# Engineering an antibody Fv against an ABM domain-containing protein

The target was an ABM domain-containing protein: MNHAIRVVAILQAKPGKAAELEAVLKAAVVPSRQEACCHEYTLHVDRENPGRFVFIETWSDMDAIERHRVTQHYGIMGAAAADLVQDKQVLLLNEVPGQ

The starting Fv, numbered sequentially along each chain, was: VH: QVQLQQSGPRLVRPSQTLSLTCAISGDSITNDFHVWSWIRQSPSRGLEWLGRTVYLVRWINDYAVSVKSRITVNPDTSRNQFTLQLNSVTPEDTALYYCAREPVYSESPDDNSHYWGQGTLVTVSS VL: QSALTQPASVSGSPGQSITISCTGTSSDGGRFSIVSWYQQHPDKAPKVLLYEGSGRPSGVSSRFSGSKSGNTASLTISGLQAEDQADYHCSSFLGGITEVFGGGTKLTVL

Here is the predicted structure of the unmutated complex.
Amino acid sequence: MNHAIRVVAILQAKPGKAAELEAVLKAAVVPSRQEACCHEYTLHVDRENPGRFVFIETWSDMDAIERHRVTQHYGIMGAAAADLVQDKQVLLLNEVPGQ
Amino acid sequence: QVQLQQSGPRLVRPSQTLSLTCAISGDSITNDFHVWSWIRQSPSRGLEWLGRTVYLVRWINDYAVSVKSRITVNPDTSRNQFTLQLNSVTPEDTALYYCAREPVYSESPDDNSHYWGQGTLVTVSS
Amino acid sequence: QSALTQPASVSGSPGQSITISCTGTSSDGGRFSIVSWYQQHPDKAPKVLLYEGSGRPSGVSSRFSGSKSGNTASLTISGLQAEDQADYHCSSFLGGITEVFGGGTKLTVL
Repeated sequence: MNHAIRVVAILQAKPGKAAELEAVLKAAVVPSRQEACCHEYTLHVDRENPGRFVFIETWSDMDAIERHRVTQHYGIMGAAAADLVQDKQVLLLNEVPGQ
Repeated sequence: QVQLQQSGPRLVRPSQTLSLTCAISGDSITNDFHVWSWIRQSPSRGLEWLGRTVYLVRWINDYAVSVKSRITVNPDTSRNQFTLQLNSVTPEDTALYYCAREPVYSESPDDNSHYWGQGTLVTVSS
Repeated sequence: QSALTQPASVSGSPGQSITISCTGTSSDGGRFSIVSWYQQHPDKAPKVLLYEGSGRPSGVSSRFSGSKSGNTASLTISGLQAEDQADYHCSSFLGGITEVFGGGTKLTVL
């Protein structure tokens, strides 16, 4: 079944690289929100770790996510971030039913 | 209105470096996600993407595998231009060379992202 | 040696609709999900007609439309006019990073 998919992407900046990483990640927000099947795309920073950034995203389905991952803005963001990120974790989530 | 104006020599000898310049007016080379590319065209290969430069916090360059060992694309912010350098050319590098601002994803009807330079026919011959 | 395959030529009469295909290989795993179309008249630079996700740039006729099914993208030109006689190129970004062009299609308006 094609259900909306929530994505949580967690990126830890290398020491001393948090400001630069924030600028790179923030630049990708507007072009990602303009994708037709993007319902949410927001950037956050961990209140207790100022170098940990979190994207919270909602997409129509997996095809939308796969399309996002081959866009120029995704590729350019990835290239710009490559030397700035120490650690990355991505979770694709289904909402637990019945809430 | 965005315009791309190309300049550079039209004849280059084998083993030398091909250098072309693309001057930009009506846009800034450092605008986020504005992708500045070199593309060439020949009867035998059609359109062939060579590489690009783009500014996002810092400069990011990507090159086609076929030329990666010989190519450099250099942005120049002070002159608002970018250059192509292709080393060790052979007659197979003879082509019509274009610079371009690549189209990018946008929902704005006023965002016109299809700007190409006028083209420079470069012949590699002794 | 393009990874994107287009027919070498197509033809049509004024008023007809024609379709130009652009096919990637199945081994690319869907990496050609973003496809752009360019029109090129003789001795002119290519001009973008369609960019997937951004649609049609200002000044491009609504007679030009694009679609995609599987690994094949299609450009359809409705209400064919003499001025549509040109070369047509498709392109896509391999892995979102490197651009690949199709071999080009010569459209003749009879």

All structures and binding outcomes described here were computational predictions, and none was measured.

## The CDR-H3 and CDR-H2 contacts

Variant 1 was H:p.Arg58Tyr + H:p.Tyr105Val + L:p.Gly96Pro (H: marks the heavy chain and L: the light; target residues have no prefix). H:Tyr105 had lain against Gln34, Glu35 and His73 and hydrogen-bonded to the Ala36 backbone, while the other two only grazed the target. Computed binding fell sharply, leaving the starting design as the incumbent. H:Tyr58 gained Ala80 and L:Pro96 met Gly75, but H:Val105 retained only His73. Losing the broad ring was a plausible, though not isolated, cause.

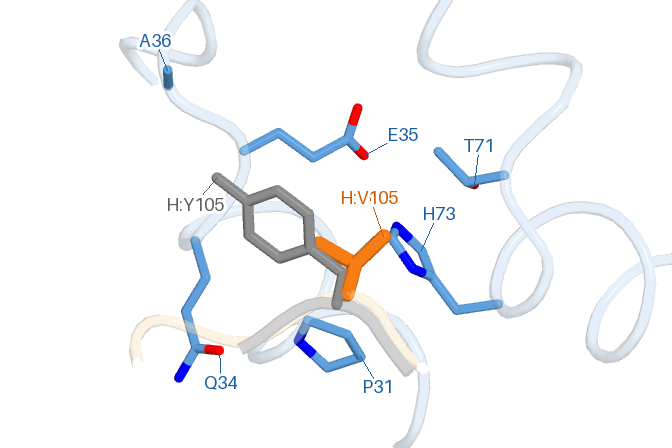
H:p.Tyr105Val near Gln34, Glu35 and His73, with the old side chain gray, the new one orange and target residues blue. Each close-up shows one of several predicted models, with close polar atoms joined by dashes; a bond that most other predictions lack is treated as absent in the text.

Variant 2, H:p.Pro103Ser + H:p.Tyr105His + L:p.Phe93Leu, changed the same tyrosine and two partners of Gln72: H:Pro103, through a backbone hydrogen bond, and L:Phe93, through packing. The calculation rated it level with the incumbent, which stayed. That bond disappeared, but L:Leu93 still reached Gln72 and H:His105 rested on Pro31. Histidine's flat ring may have partly substituted for tyrosine's.

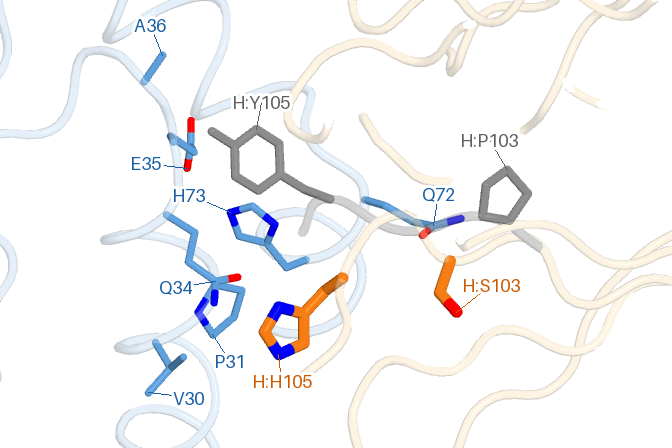
H:p.Tyr105His + H:p.Pro103Ser near Pro31, Gln72 and His73.

Variant 3 carried only H:p.Arg58Lys, replacing an arginine that had brushed Glu20, Ala80, Asp83 and Leu84. Predicted binding was essentially unchanged, and the variant was set aside. The lysine formed a salt bridge with Asp83, packed against Ala80 and hydrogen-bonded to its backbone. The cost of stripping water from charged groups may have offset these gains.

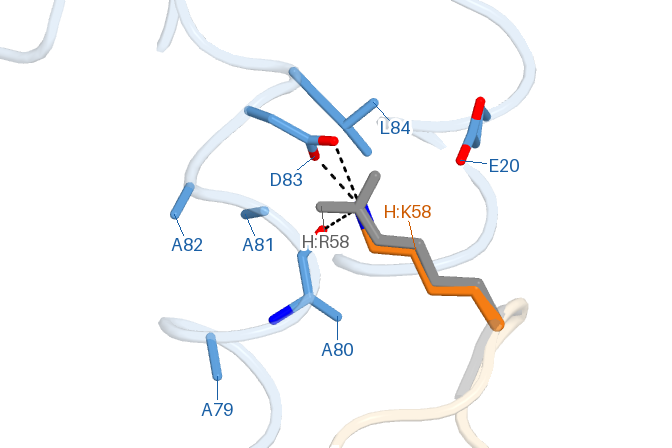
H:p.Arg58Lys beside Ala80 and Asp83.

## The light chain near Val70 and Gln72

In variant 4, L:p.Ser33Leu replaced a serine in marginal contact with Arg67 and Val70. It was favored by the calculation and became the incumbent. The leucine itself held no stable contact, but L:Phe32 now met Glu66 and H:Arg58 hydrogen-bonded to the Ala79 backbone. The benefit therefore seemed indirect, perhaps a small change in how the Fv sat.

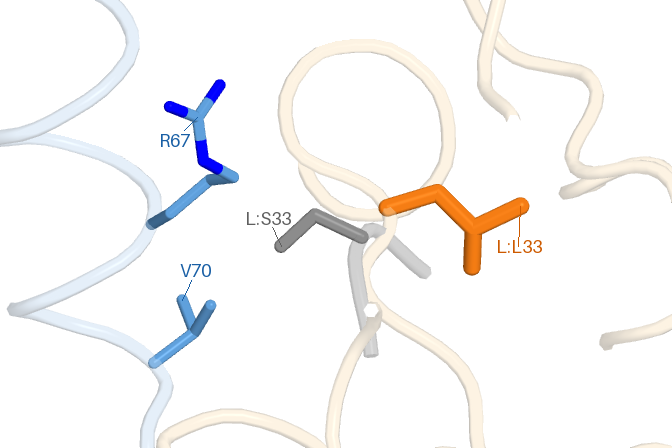
L:p.Ser33Leu near Arg67 and Val70.

Variant 5 combined H:p.Ser108Asn + L:p.Phe93Thr + L:p.Glu99Asn. Of the old residues, only L:Phe93 had steadily engaged the target, at Gln72. The result was inferior by the score and was dropped. L:Thr93 merely skimmed Val70, and Gln72 lost its hydrogen bond with H:Pro103 while gaining one with H:Glu102. Threonine was possibly too short to support Gln72.

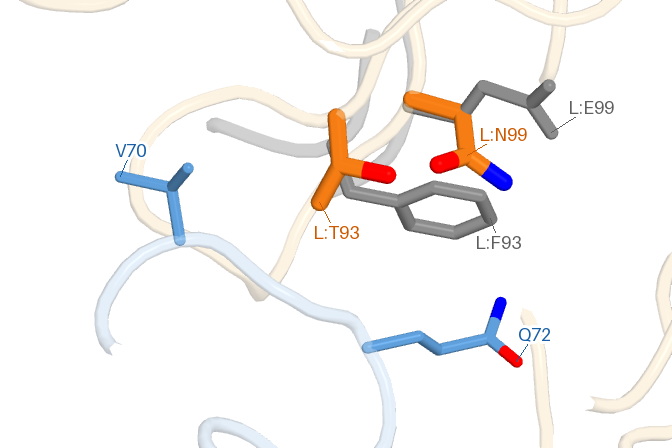
L:p.Phe93Thr + L:p.Glu99Asn near Val70 and Gln72.

## The nonpolar patch under CDR-H2 and the light-chain flank

Variant 6 was H:p.Leu56Tyr + H:p.Ile60Gly + L:p.Ser54Val. H:Leu56 had covered Ile76 and Ala80, H:Ile60 had covered Ala79 and Ala80, and L:Ser54 had scarcely reached Ala36. It proved a much poorer predicted binder and was discarded. H:Tyr56 hydrogen-bonded to the Val24 and Ala28 backbones, yet H:Phe33 lost Ala27 and Ala28, and neither H:Gly60 nor L:Val54 held a contact. The tyrosine may have displaced H:Phe33 while glycine left nonpolar helix surface uncovered.

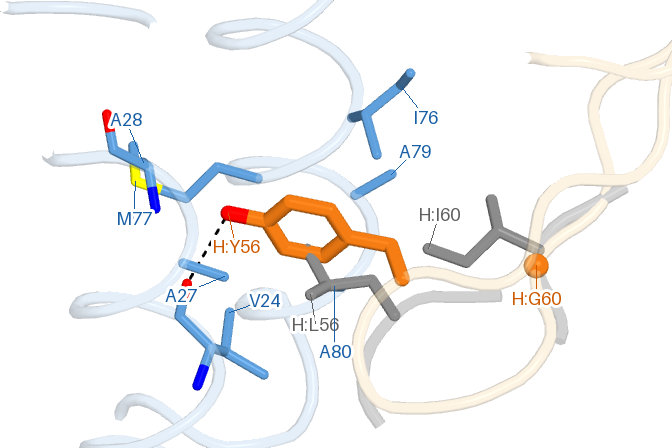
H:p.Leu56Tyr + H:p.Ile60Gly among Val24, Ala28, Ile76, Ala79 and Ala80.

Variant 7, H:p.Ser106Gly + L:p.Phe32Leu + L:p.Phe93Val, replaced a serine grazing Gln34 and phenylalanines resting on Glu66 and Gln72, respectively. Computed binding went down, so the incumbent stood. Both ring contacts vanished, and H:Tyr105 slipped off Pro31 and Gln34, although L:Leu33 gained Val70. H:Gly106 still grazed Gln34, making the smaller light-chain side chains the likelier cause.

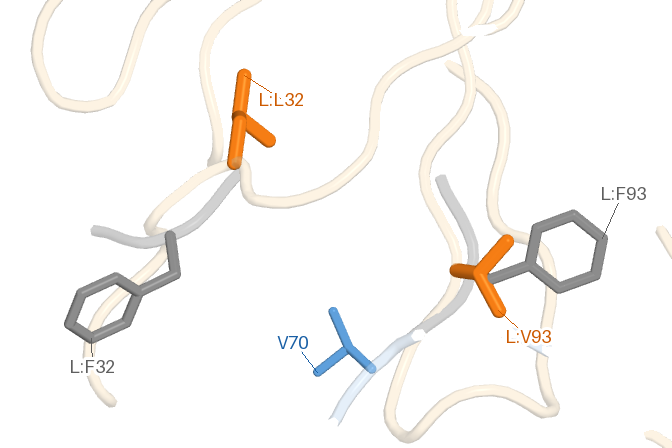
L:p.Phe32Leu + L:p.Phe93Val near Val70, with the old binder superimposed on the new pose.

Variant 8 introduced H:p.Ile60Val + H:p.Pro103Tyr + L:p.Gly95Asn. The isoleucine had touched Ala79 and Ala80, the proline backbone had bonded to Gln72, and the glycine had brushed Gly75. The score scarcely moved, and nothing was carried forward. H:Val60 kept both alanines, H:Tyr103 traded the Gln72 bond for packing, and L:Asn95 remained peripheral. Gains and losses apparently balanced.

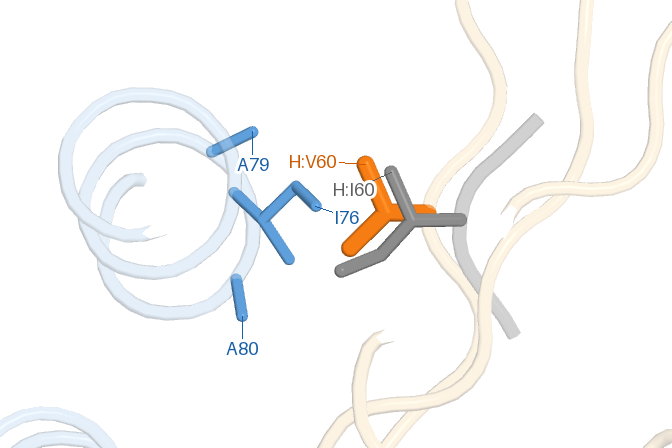
H:p.Ile60Val beside Ile76, Ala79 and Ala80.

Variant 9 was H:p.Arg58Lys + H:p.Asp111Glu + L:p.Ile34Leu. In the incumbent, H:Arg58 bonded to the Ala79 backbone, H:Asp111 had no lasting contact, and L:Ile34 lay on Val70. The variant was superior by the score, and all three replacements were kept. H:Lys58 again engaged Ala80 and Asp83, H:Glu111 stayed unengaged, and L:Leu34 spanned Arg67, Val70 and Thr71. Since the lysine alone had been neutral, leucine's different branching was an attractive explanation, although that earlier comparison used another background.

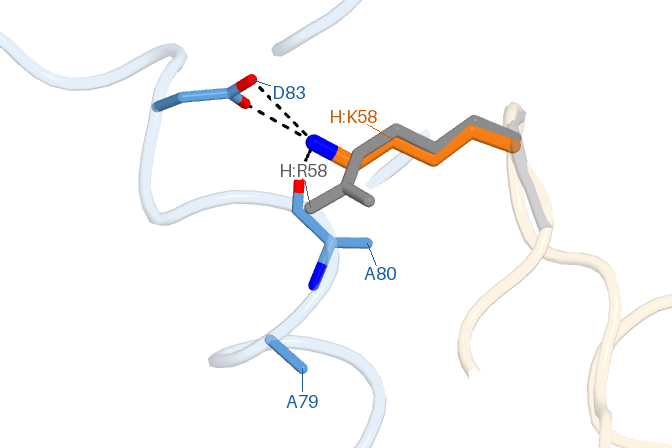
H:p.Arg58Lys with Ala79, Ala80 and Asp83.

Variant 10, H:p.Ile60Leu + H:p.Ser106Gly + L:p.Ile97Leu, altered the heavy-chain isoleucine on Ala79 and Ala80, a serine loosely touching Val30 and Gln34, and the light-chain isoleucine on Gly75. Computed binding went up, making this the incumbent. Both leucines preserved those contacts, H:Gly106 made a backbone hydrogen bond to Gln34, and H:Leu56 gained Val24. Glycine's flexibility may have permitted the bond, but it had not formed in variant 7, so context probably mattered.

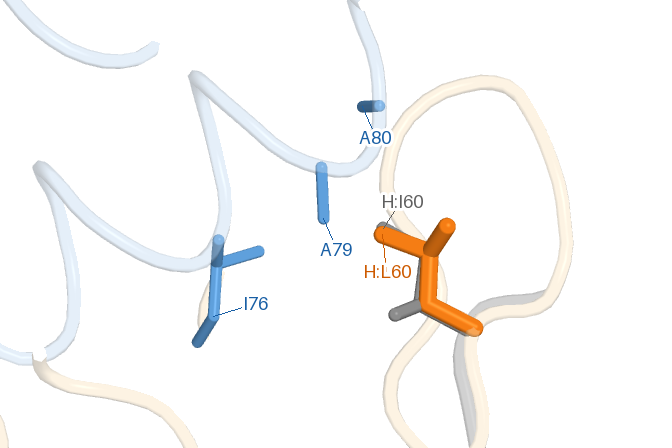
H:p.Ile60Leu beside Ile76, Ala79 and Ala80.

## The helix at Gly75 and Ile76

Variant 11 made the single replacement L:p.Leu97Pro, where leucine had packed against Gly75. The calculation disfavored it, and leucine stayed. Proline held no contact, L:Leu33 lost its hold on Glu66 and Val70, and H:Leu56 left Val24. Because glycine offers no side chain, the binder probably had to supply the reach, and proline may also have distorted the loop.

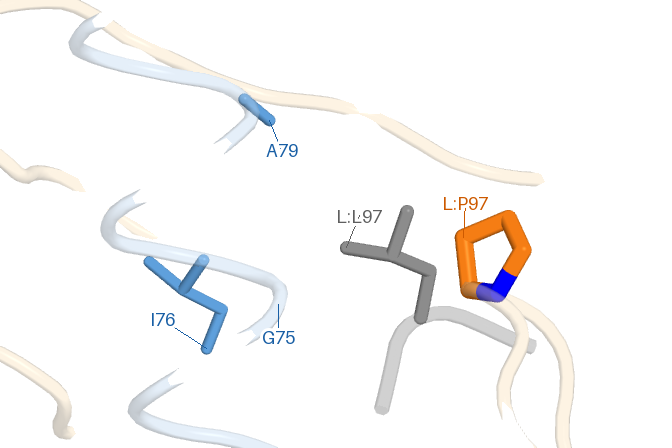
L:p.Leu97Pro near Gly75, Ile76 and Ala79.

Variant 12 was H:p.Val54Tyr + H:p.Gly106Tyr + H:p.Glu107Leu. The valine had sat on Ile76, while the glycine had bonded to Gln34 and the glutamate had brushed it. This was a poorer predicted binder and was not retained. H:Tyr54 still met Ile76, but H:Phe33 lost Ala28, His73 and Ile76, and the Gln34 bond disappeared. Crowding around Ile76 and a less flexible CDR-H3 could both have contributed.

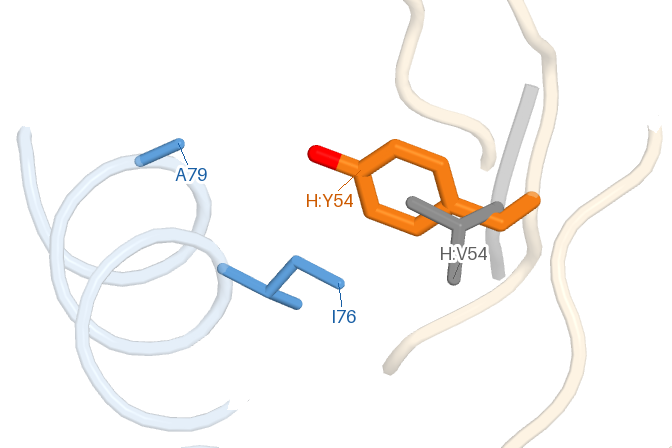
H:p.Val54Tyr beside Ile76 and Ala79.

Variant 13 combined H:p.Asp32Val + H:p.Phe33Ile + H:p.Gly106Met. H:Asp32 had touched Ala27, H:Phe33 had bridged Ala27, Ala28 and Pro31 to His73 and Ile76, and H:Gly106 had bonded to Gln34. It scored as inferior to the incumbent, which remained. H:Ile33 kept only Ala27 and Ile76, H:Val32 hardly reached Ala27, and H:Met106 had no stable partner. Isoleucine seemed unable to span the helices as the ring had, though the accompanying replacements may have shared the blame.

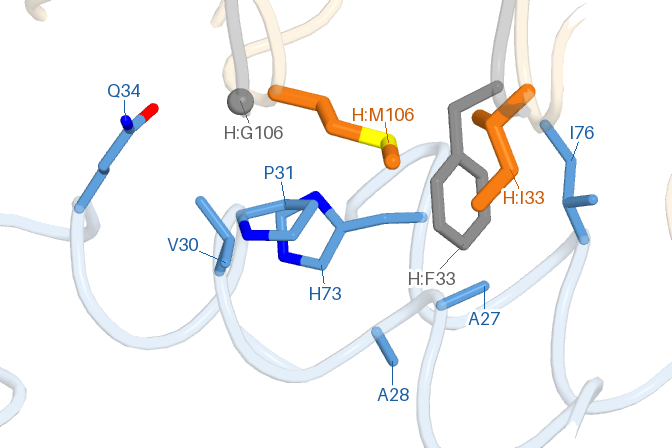
H:p.Phe33Ile + H:p.Gly106Met among Ala27, Pro31, Gln34, His73 and Ile76.

In variant 14, H:p.Val54Trp alone replaced the valine on Ile76. It was strongly disfavored by the calculation and was rejected. Tryptophan reached both Ile76 and Ala79, but H:Leu56 lost Ile76, H:Lys58 lost its Ala80 hydrogen bond, and H:Val104 left Gln72. The bulky indole probably acted as a wedge, gaining contact at the expense of other residues.

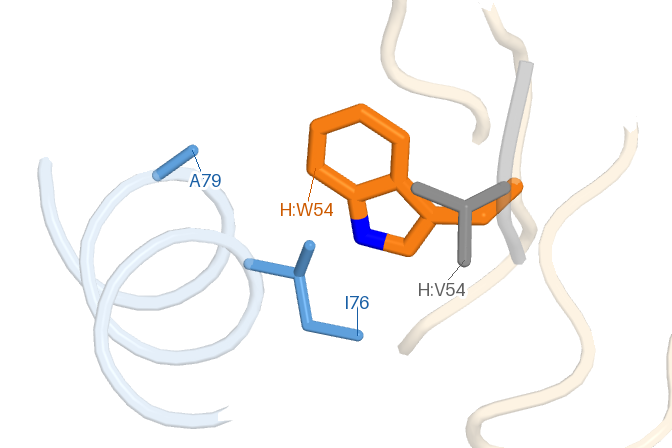
H:p.Val54Trp beside Ile76 and Ala79.

## The loop at Gln34 and Glu35

Variant 15, H:p.Tyr105Phe, removed the hydroxyl from a ring lying against Pro31, Gln34, Glu35 and His73. Computed binding held about steady, and tyrosine was retained. Phenylalanine made the same contacts, suggesting that the ring mattered more than its hydroxyl.

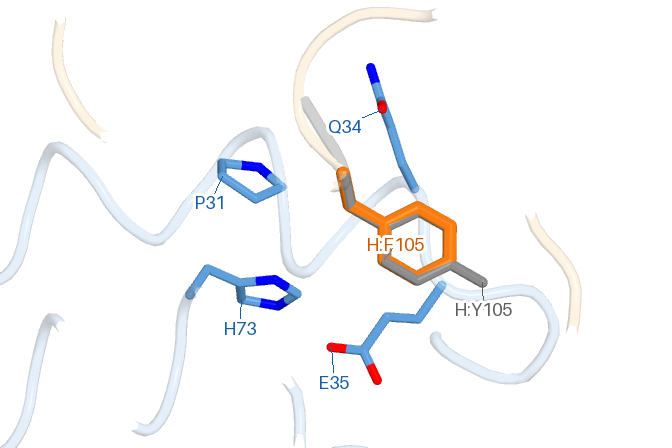
H:p.Tyr105Phe among Pro31, Gln34, Glu35 and His73.

## The whole interface

The best design overall was variant 10, a far better predicted binder than the starting Fv: VH: QVQLQQSGPRLVRPSQTLSLTCAISGDSITNDFHVWSWIRQSPSRGLEWLGRTVYLVKWLNDYAVSVKSRITVNPDTSRNQFTLQLNSVTPEDTALYYCAREPVYGESPDENSHYWGQGTLVTVSS VL: QSALTQPASVSGSPGQSITISCTGTSSDGGRFLLVSWYQQHPDKAPKVLLYEGSGRPSGVSSRFSGSKSGNTASLTISGLQAEDQADYHCSSFLGGLTEVFGGGTKLTVL

It carried H:p.Arg58Lys + H:p.Ile60Leu + H:p.Ser106Gly + H:p.Asp111Glu + L:p.Ser33Leu + L:p.Ile34Leu + L:p.Ile97Leu, and its interface was modelled with confidence.

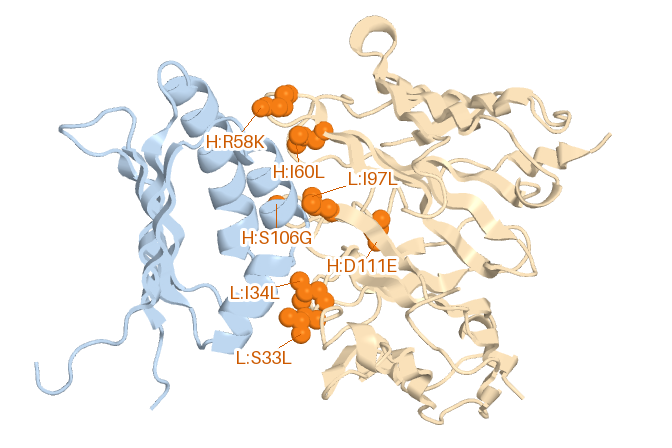
The final complex, with the target pale blue, the binder pale orange and side chains differing from the start shown as orange spheres.

The predictions favored close nonpolar coverage of the target's helices, supported by two aromatic rings: H:Phe33 between Ala27 and Ile76, and tyrosine or phenylalanine at H:105 beside Pro31 and His73. In CDR-H2 they preferred a compact valine at H:54 and aliphatic side chains at H:56 and H:60 over Ile76, Ala79 and Ala80. On the light chain they favored leucines at L:33 and L:34 around Val70, leucine at L:97 on Gly75, and a residue at L:93 long enough to reach Gln72.

Polar contacts were less clearly decisive. The best design included backbone hydrogen bonds from H:Pro103 to Gln72 and from H:Gly106 to Gln34, but the proline was replaceable, and the salt bridge from H:Lys58 to Asp83 brought no computed gain alone. Single replacements argued against tryptophan at H:54 and proline at L:97. Combined variants cautioned, less conclusively, against tyrosine at H:54 or H:56, glycine at H:60, bulk at H:106, short branched residues at L:93, and loss of the ring at H:33 or H:105.